User: The target is ferric uptake regulation protein.

Target sequence: MSSTIPALPANYRTVLDVVEAAGPGTHLTAQEIWLRSRRLQPRIGFATVHRGLLRLHQLGAVMKIEVPGGASAVYEPAATPHAHFRCAGCGTIDDLAFAVPAETVKALAARLGVAIEAETITFTGRCATCASDDGLERV

Starting binder: SREEEMRRRMERRGFGGLFPEFQRFHREFQRFLRGFSRELRREMEDLFFNDFFDLAEEAESPEEFQREMPITVSALRQLARQRAQ

Predicted structure:
Amino acid sequence: MSSTIPALPANYRTVLDVVEAAGPGTHLTAQEIWLRSRRLQPRIGFATVHRGLLRLHQLGAVMKIEVPGGASAVYEPAATPHAHFRCAGCGTIDDLAFAVPAETVKALAARLGVAIEAETITFTGRCATCASDDGLERV
Amino acid sequence: SREEEMRRRMERRGFGGLFPEFQRFHREFQRFLRGFSRELRREMEDLFFNDFFDLAEEAESPEEFQREMPITVSALRQLARQRAQ
Repeated sequence: MSSTIPALPANYRTVLDVVEAAGPGTHLTAQEIWLRSRRLQPRIGFATVHRGLLRLHQLGAVMKIEVPGGASAVYEPAATPHAHFRCAGCGTIDDLAFAVPAETVKALAARLGVAIEAETITFTGRCATCASDDGLERV
Repeated sequence: SREEEMRRRMERRGFGGLFPEFQRFHREFQRFLRGFSRELRREMEDLFFNDFFDLAEEAESPEEFQREMPITVSALRQLARQRAQ
């Protein structure tokens, strides 16, 4: 495969391999990716992973998901657009089978006179477990 | 010392002229860390050198190395804040 960029460090390949091995639907922070990357490259630096994720995101190889409330962003392999749900109780992030209908996005772009290149939708609430845990705690 | 090791690594790559700037970033990072526990400061100092050792291997030019230094420090500061919570 002639995709080797002469300037692309082996460490960035390791980062991509970690994100891809986690698979779609698994949302990892840079710190979690770094810890997994160290199993393959024990001396890989944290900022190295962070730079790798930035580069891979710019290349479209990973998706970056901003998390409301100042929590760390999470990453996953690039995929078709979809929404996310974040539990404020446990912090779990789930994929939702939801996207704004394409015709709605197109209509908005036309109305505003803009090109829409990406959308990011995250719902925040309490997952079924955390909602049930409120009842279990009896507080 | 790890600073001395960093100097040697930078010199091997042709980046030795940037060592004073690296030292400035290191001192600034140490000042930033004064607000954290002793254990976290030690951990972050180790990570600082790991990251800069990696950058010395990765960068293909002095210009790239210089550009990436502040980005590297910024990522480490963010990690330190996250770990302090």

Expert: All structures and binding outcomes here are computed predictions, not measurements.

User: In the binder's third helix, D54 lies against target T48 and hydrogen-bonds to it and the G45 backbone. What does D54N do?

Expert: It is expected to help, making this mutant the current lead. N54 bonds to the backbone of target R43 instead, as does binder N50. These shifts alone don't explain the gain.

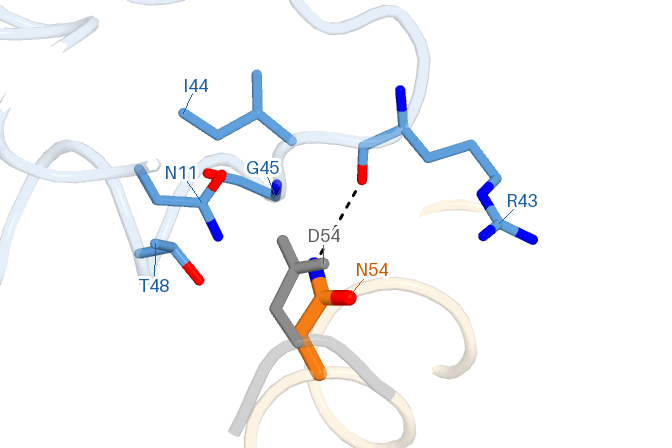
D54N near target R43, G45 and T48, with the old side chain gray, the new one orange and target residues blue. Each close-up shows one of several predicted models, with close polar atoms joined by dashes; a bond that most other predictions lack is treated as absent in the text.

User: Binder D51 nestles against target G45, F46 and A47, bonding to the backbone of the latter two. What about D51T?

Expert: That is expected to hurt badly, and no reliable bound arrangement emerges. Aspartate probably caps the target helix beginning here, accepting hydrogen bonds from exposed backbone NH groups, a job less suited to neutral, branched threonine.

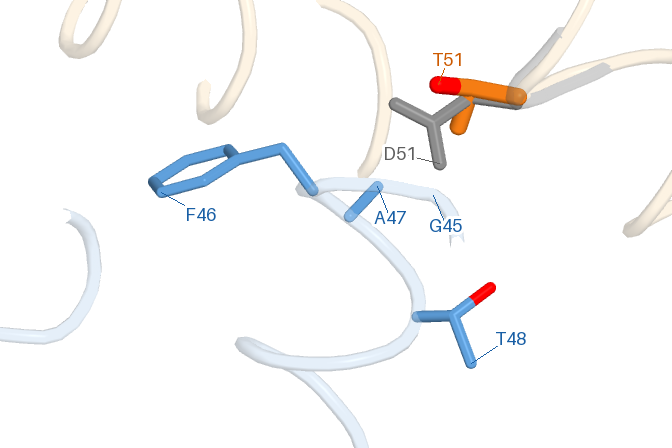
D51T laid onto the earlier design's pose, beside target G45 through T48.

User: In the binder's fourth helix, L79 touches target Q31, W34 and F46, while Q82 hydrogen-bonds to target S72. How do L79E and Q82H fare together?

Expert: The pair is expected to hurt greatly, leaving the binder's placement uncertain. A charge against aromatic rings may be costly, but the two effects can't be separated.

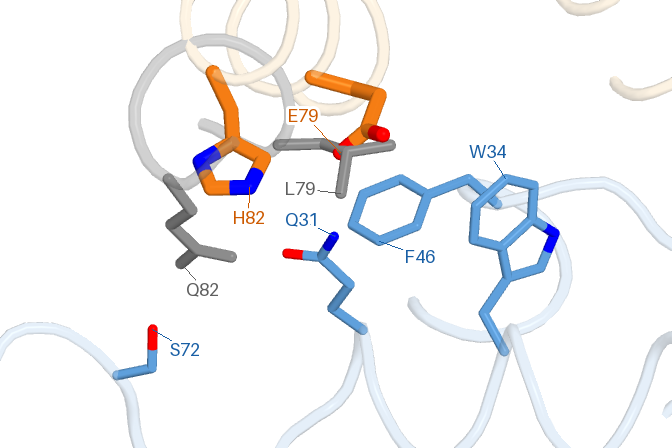
L79E and Q82H with target Q31, W34, F46 and S72.

User: And L79M alone, at that same aromatic patch?

Expert: This one is expected to hurt. M79 keeps target Q31 and W34 but loses F46, and binder Q82 switches from target S72 to Q31. Leucine's branched shape may fit the patch better.

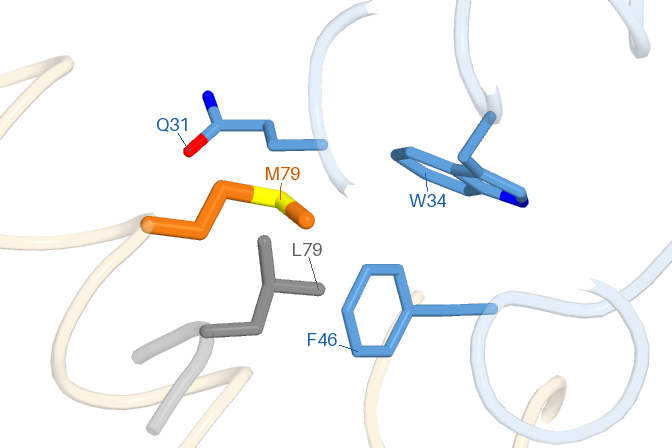
L79M beside target Q31, W34 and F46.

User: What if D51N, at the target's helix start, is paired with L79I at the aromatic patch?

Expert: Together they are expected to hurt severely, and the model finds no convincing complex. Losing the capping charge or moving leucine's branch point could each contribute.

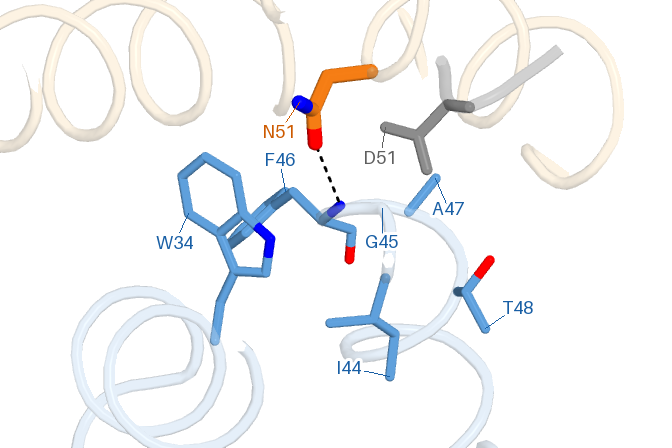
D51N near target W34 and I44 through T48.

User: Does D51E, which keeps the charge facing the target's F46 and A47 backbone, behave differently?

Expert: It too is expected to hurt heavily, with no dependable docking. The extra carbon likely pushes the carboxylate out of position, suggesting that length matters.

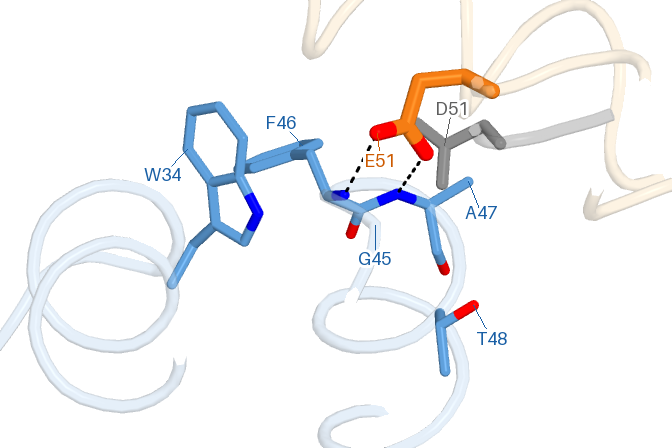
D51E near target W34 and G45 through T48.

User: Binder L76, in the fourth helix, only grazes target F46. What happens with L76E?

Expert: The substitution is expected to hurt a great deal, and the bound position becomes unclear. Such light contact doesn't explain that; perhaps leucine supports the binder's own fold.

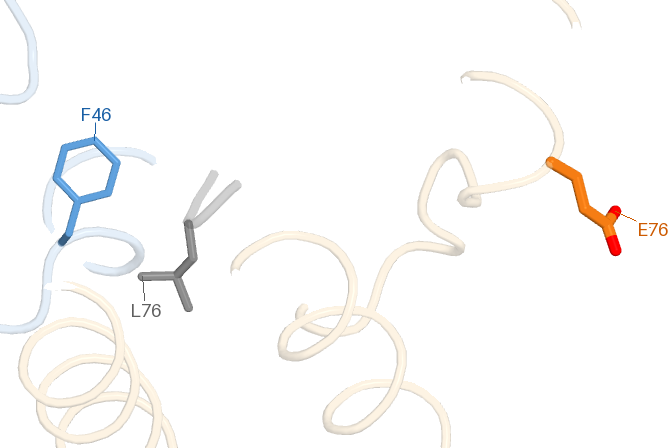
L76E laid onto the earlier design's pose, near target F46.

User: How about Q82S, changing the binder residue that bonds to target S72?

Expert: Expect it to hurt predicted binding. S82 loses that bond, probably being too short, and just brushes target Q31. Binder R83 also ends up near target R38, where like charges may repel.

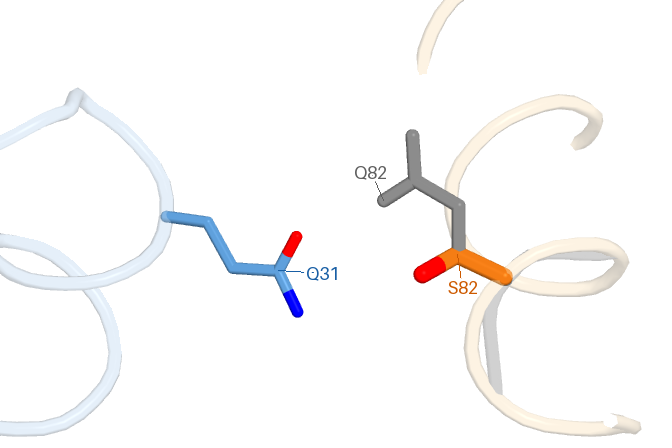
Q82S near target Q31, with the old binder laid onto the new pose.

User: Binder T72 touches target A47 and hydrogen-bonds to R51, and L79 meets the aromatic patch. What of T72F with L79W?

Expert: They are expected to hurt sharply, yielding no trustworthy complex. Either large ring might crowd the interface.

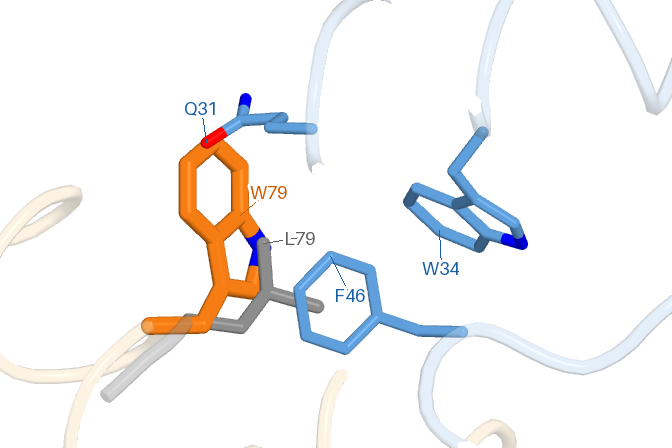
L79W laid onto the earlier design's pose, by target Q31, W34 and F46.

User: Binder L55, in the third helix, skims target R51. What if L55A accompanies L79A at the aromatic patch?

Expert: This mutant is expected to hurt substantially, and its placement is unresolved. Lost hydrophobic surface is a plausible cause, though neither substitution is isolated.

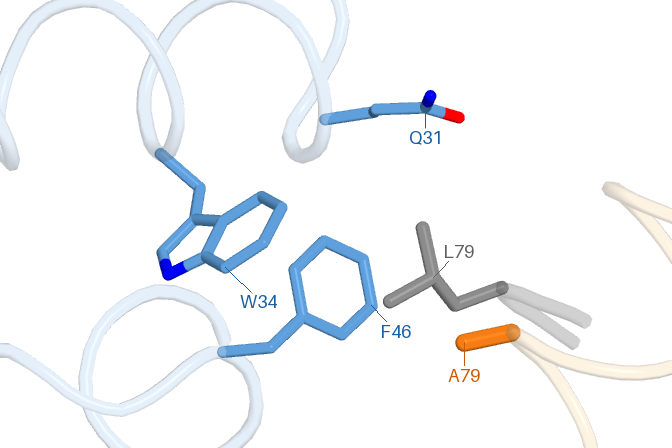
L79A beside target Q31, W34 and F46.

User: Binder N50, in the third helix, bonds to the backbone of target R43. What does N50D bring?

Expert: It is expected to help greatly, and joins D54N in the current lead. D50 rests against target R43 and forms salt bridges with both R38 and R43, so complementary charge likely drives the gain. Binder D51 and N54 regain contacts with target T48, and N54 returns to the G45 backbone, although Q82 loses its bond to target S72.

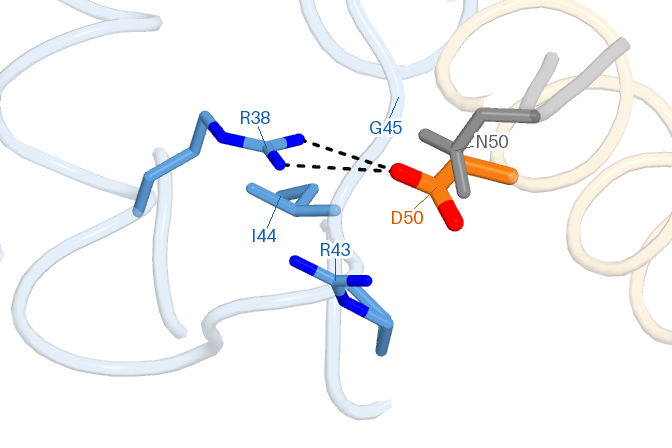
N50D among target R38, R43, I44 and G45.

User: A84, near the binder's C-terminus, makes no lasting target contact. What about A84Q?

Expert: It is expected to make little difference, so the current lead stands. Q84 doesn't engage the target either.

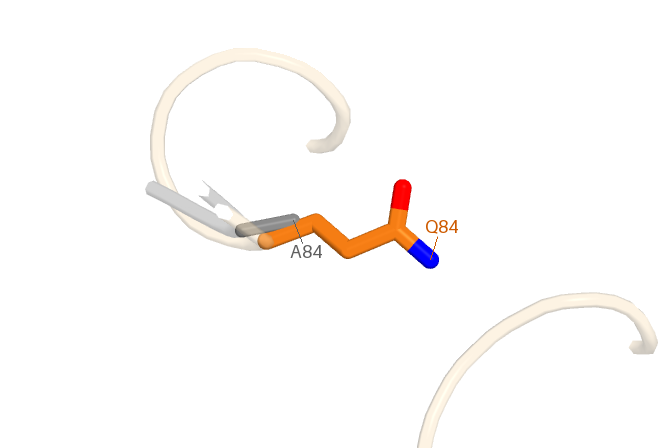
A84Q, with no target residue close enough to draw.

User: In the binder's fourth helix, Q66 has no persistent target contact and A75 touches target F46. How do Q66R and A75L do?

Expert: The combination is expected to help, and both enter the current lead. L75 reaches target F46, A47 and H50, while R66 makes no stable contact. Fuller hydrophobic packing is the likelier reason, but neither substitution appears alone.

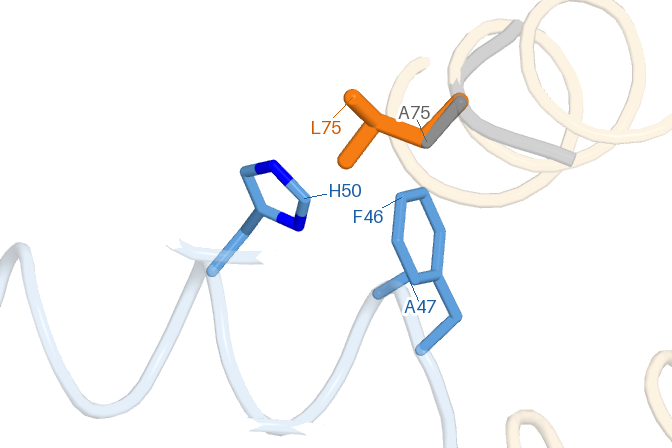
A75L beside target F46, A47 and H50.

User: Binder E58, in the third helix, touches target P9, hydrogen-bonds to N11 and forms a salt bridge with R51. What follows from E58K?

Expert: Reversing the charge is expected to hurt considerably. K58 gives up all three contacts and leans on target Y12, while binder E60 loses its salt bridge to target R55. Lysine is probably repelled by these arginines, and a new bridge from binder E68 to target R51 doesn't make up for it.

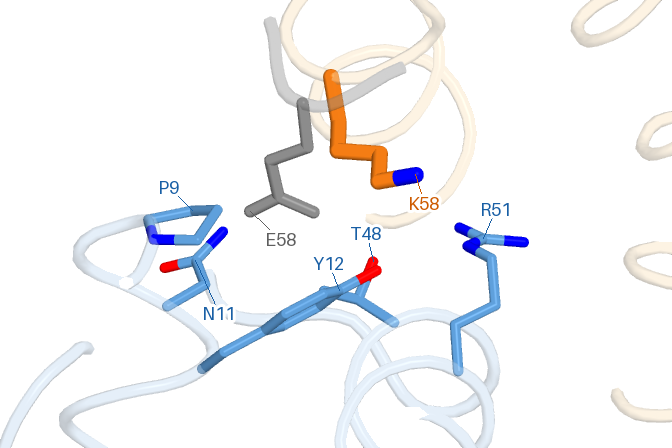
E58K near target P9, N11, Y12 and R51.

User: Binder N54 now lies against target T48, bonding to it and the G45 backbone. What about reverting with N54D?

Expert: Predicted binding is essentially unchanged, and the current lead keeps asparagine. D54 retains those contacts and adds a bond to target N11, but binder D50 loses its salt bridge to target R43. Asparagine's earlier advantage seems to depend on its surroundings.

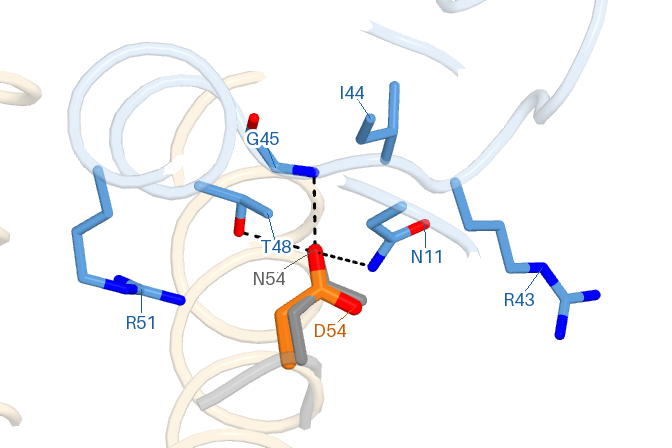
N54D near target N11, R43, G45 and T48.

User: Binder L47, in the third helix, rests on target W34, and T72 on target A47. How does L47M with T72E fare?

Expert: These substitutions are expected to hurt. Both keep their partners, with M47 adding target F46 and E72 a salt bridge to target R51. However, binder D50 loses target R38, and N54 trades the target's G45 backbone for N11. Those losses may outweigh the gains; which substitution is responsible is unknown.

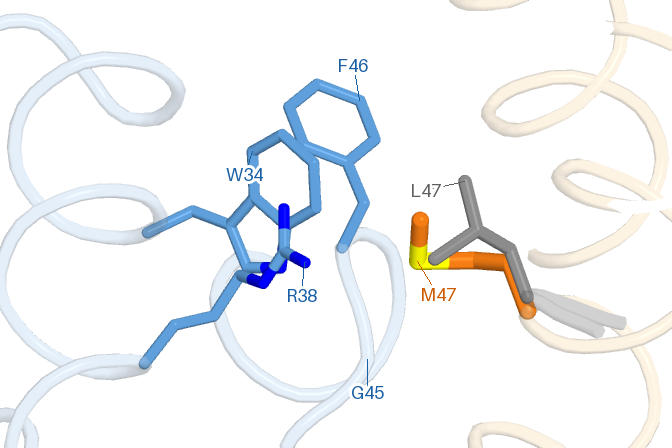
L47M near target W34, R38 and F46.

User: Binder D51 now contacts target G45 through T48, bonding to the F46, A47 and T48 backbone and the T48 side chain. What does D51N do alone?

Expert: It is expected to hurt markedly. N51 still touches target G45 and bonds to the F46 and A47 backbone, but loses both T48 bonds, and binder D50 loses target R38. A neutral amide, with one accepting oxygen, probably caps the helix less well than a carboxylate.

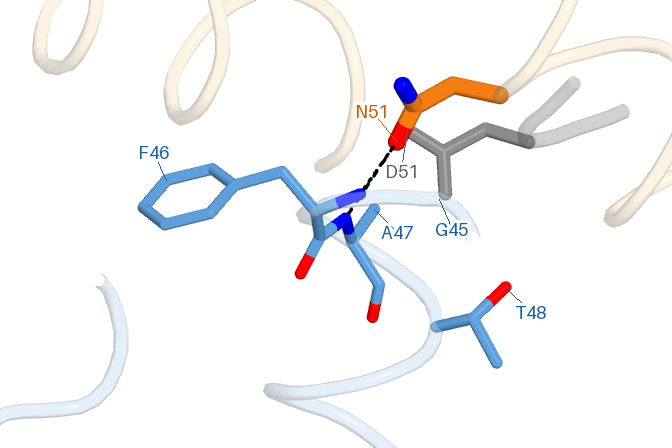
D51N beside target G45 through T48.

User: Which design is best overall, and what does this target want?

Expert: The current lead, carrying N50D, D54N, Q66R and A75L, is predicted to bind far better than the start, with a confidently modelled interface.

Its sequence: SREEEMRRRMERRGFGGLFPEFQRFHREFQRFLRGFSRELRREMEDLFFDDFFNLAEEAESPEEFRREMPITVSLLRQLARQRAQ

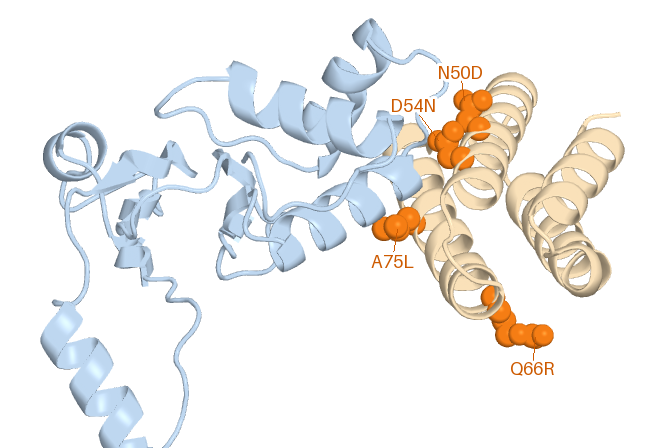
The final complex, with the target pale blue, the binder pale orange and side chains differing from the start as orange spheres.

The predictions favor three acidic anchors on the binder: D51 at the start of the target's F46 helix, D50 facing target R38 and R43, and E58 facing target N11 and R51. Position 51 appears to need both aspartate's charge and its length. Position 54 accepts asparagine or aspartate beside target G45 and T48 once D50 is present.

They also favor medium-sized hydrophobic side chains, with binder L47 and L79 around target W34 and F46. L75 against target F46, A47 and H50 looks useful, though its contribution is inferred from a double mutant. Position 84 seems tolerant.

In the binder, the predictions argue against replacing D51, placing a positive charge at 58, making L76 acidic or shortening Q82 to serine. L79 also looks best left alone, although only methinone-free comparisons are lacking: methionine is its sole replacement examined without a second substitution.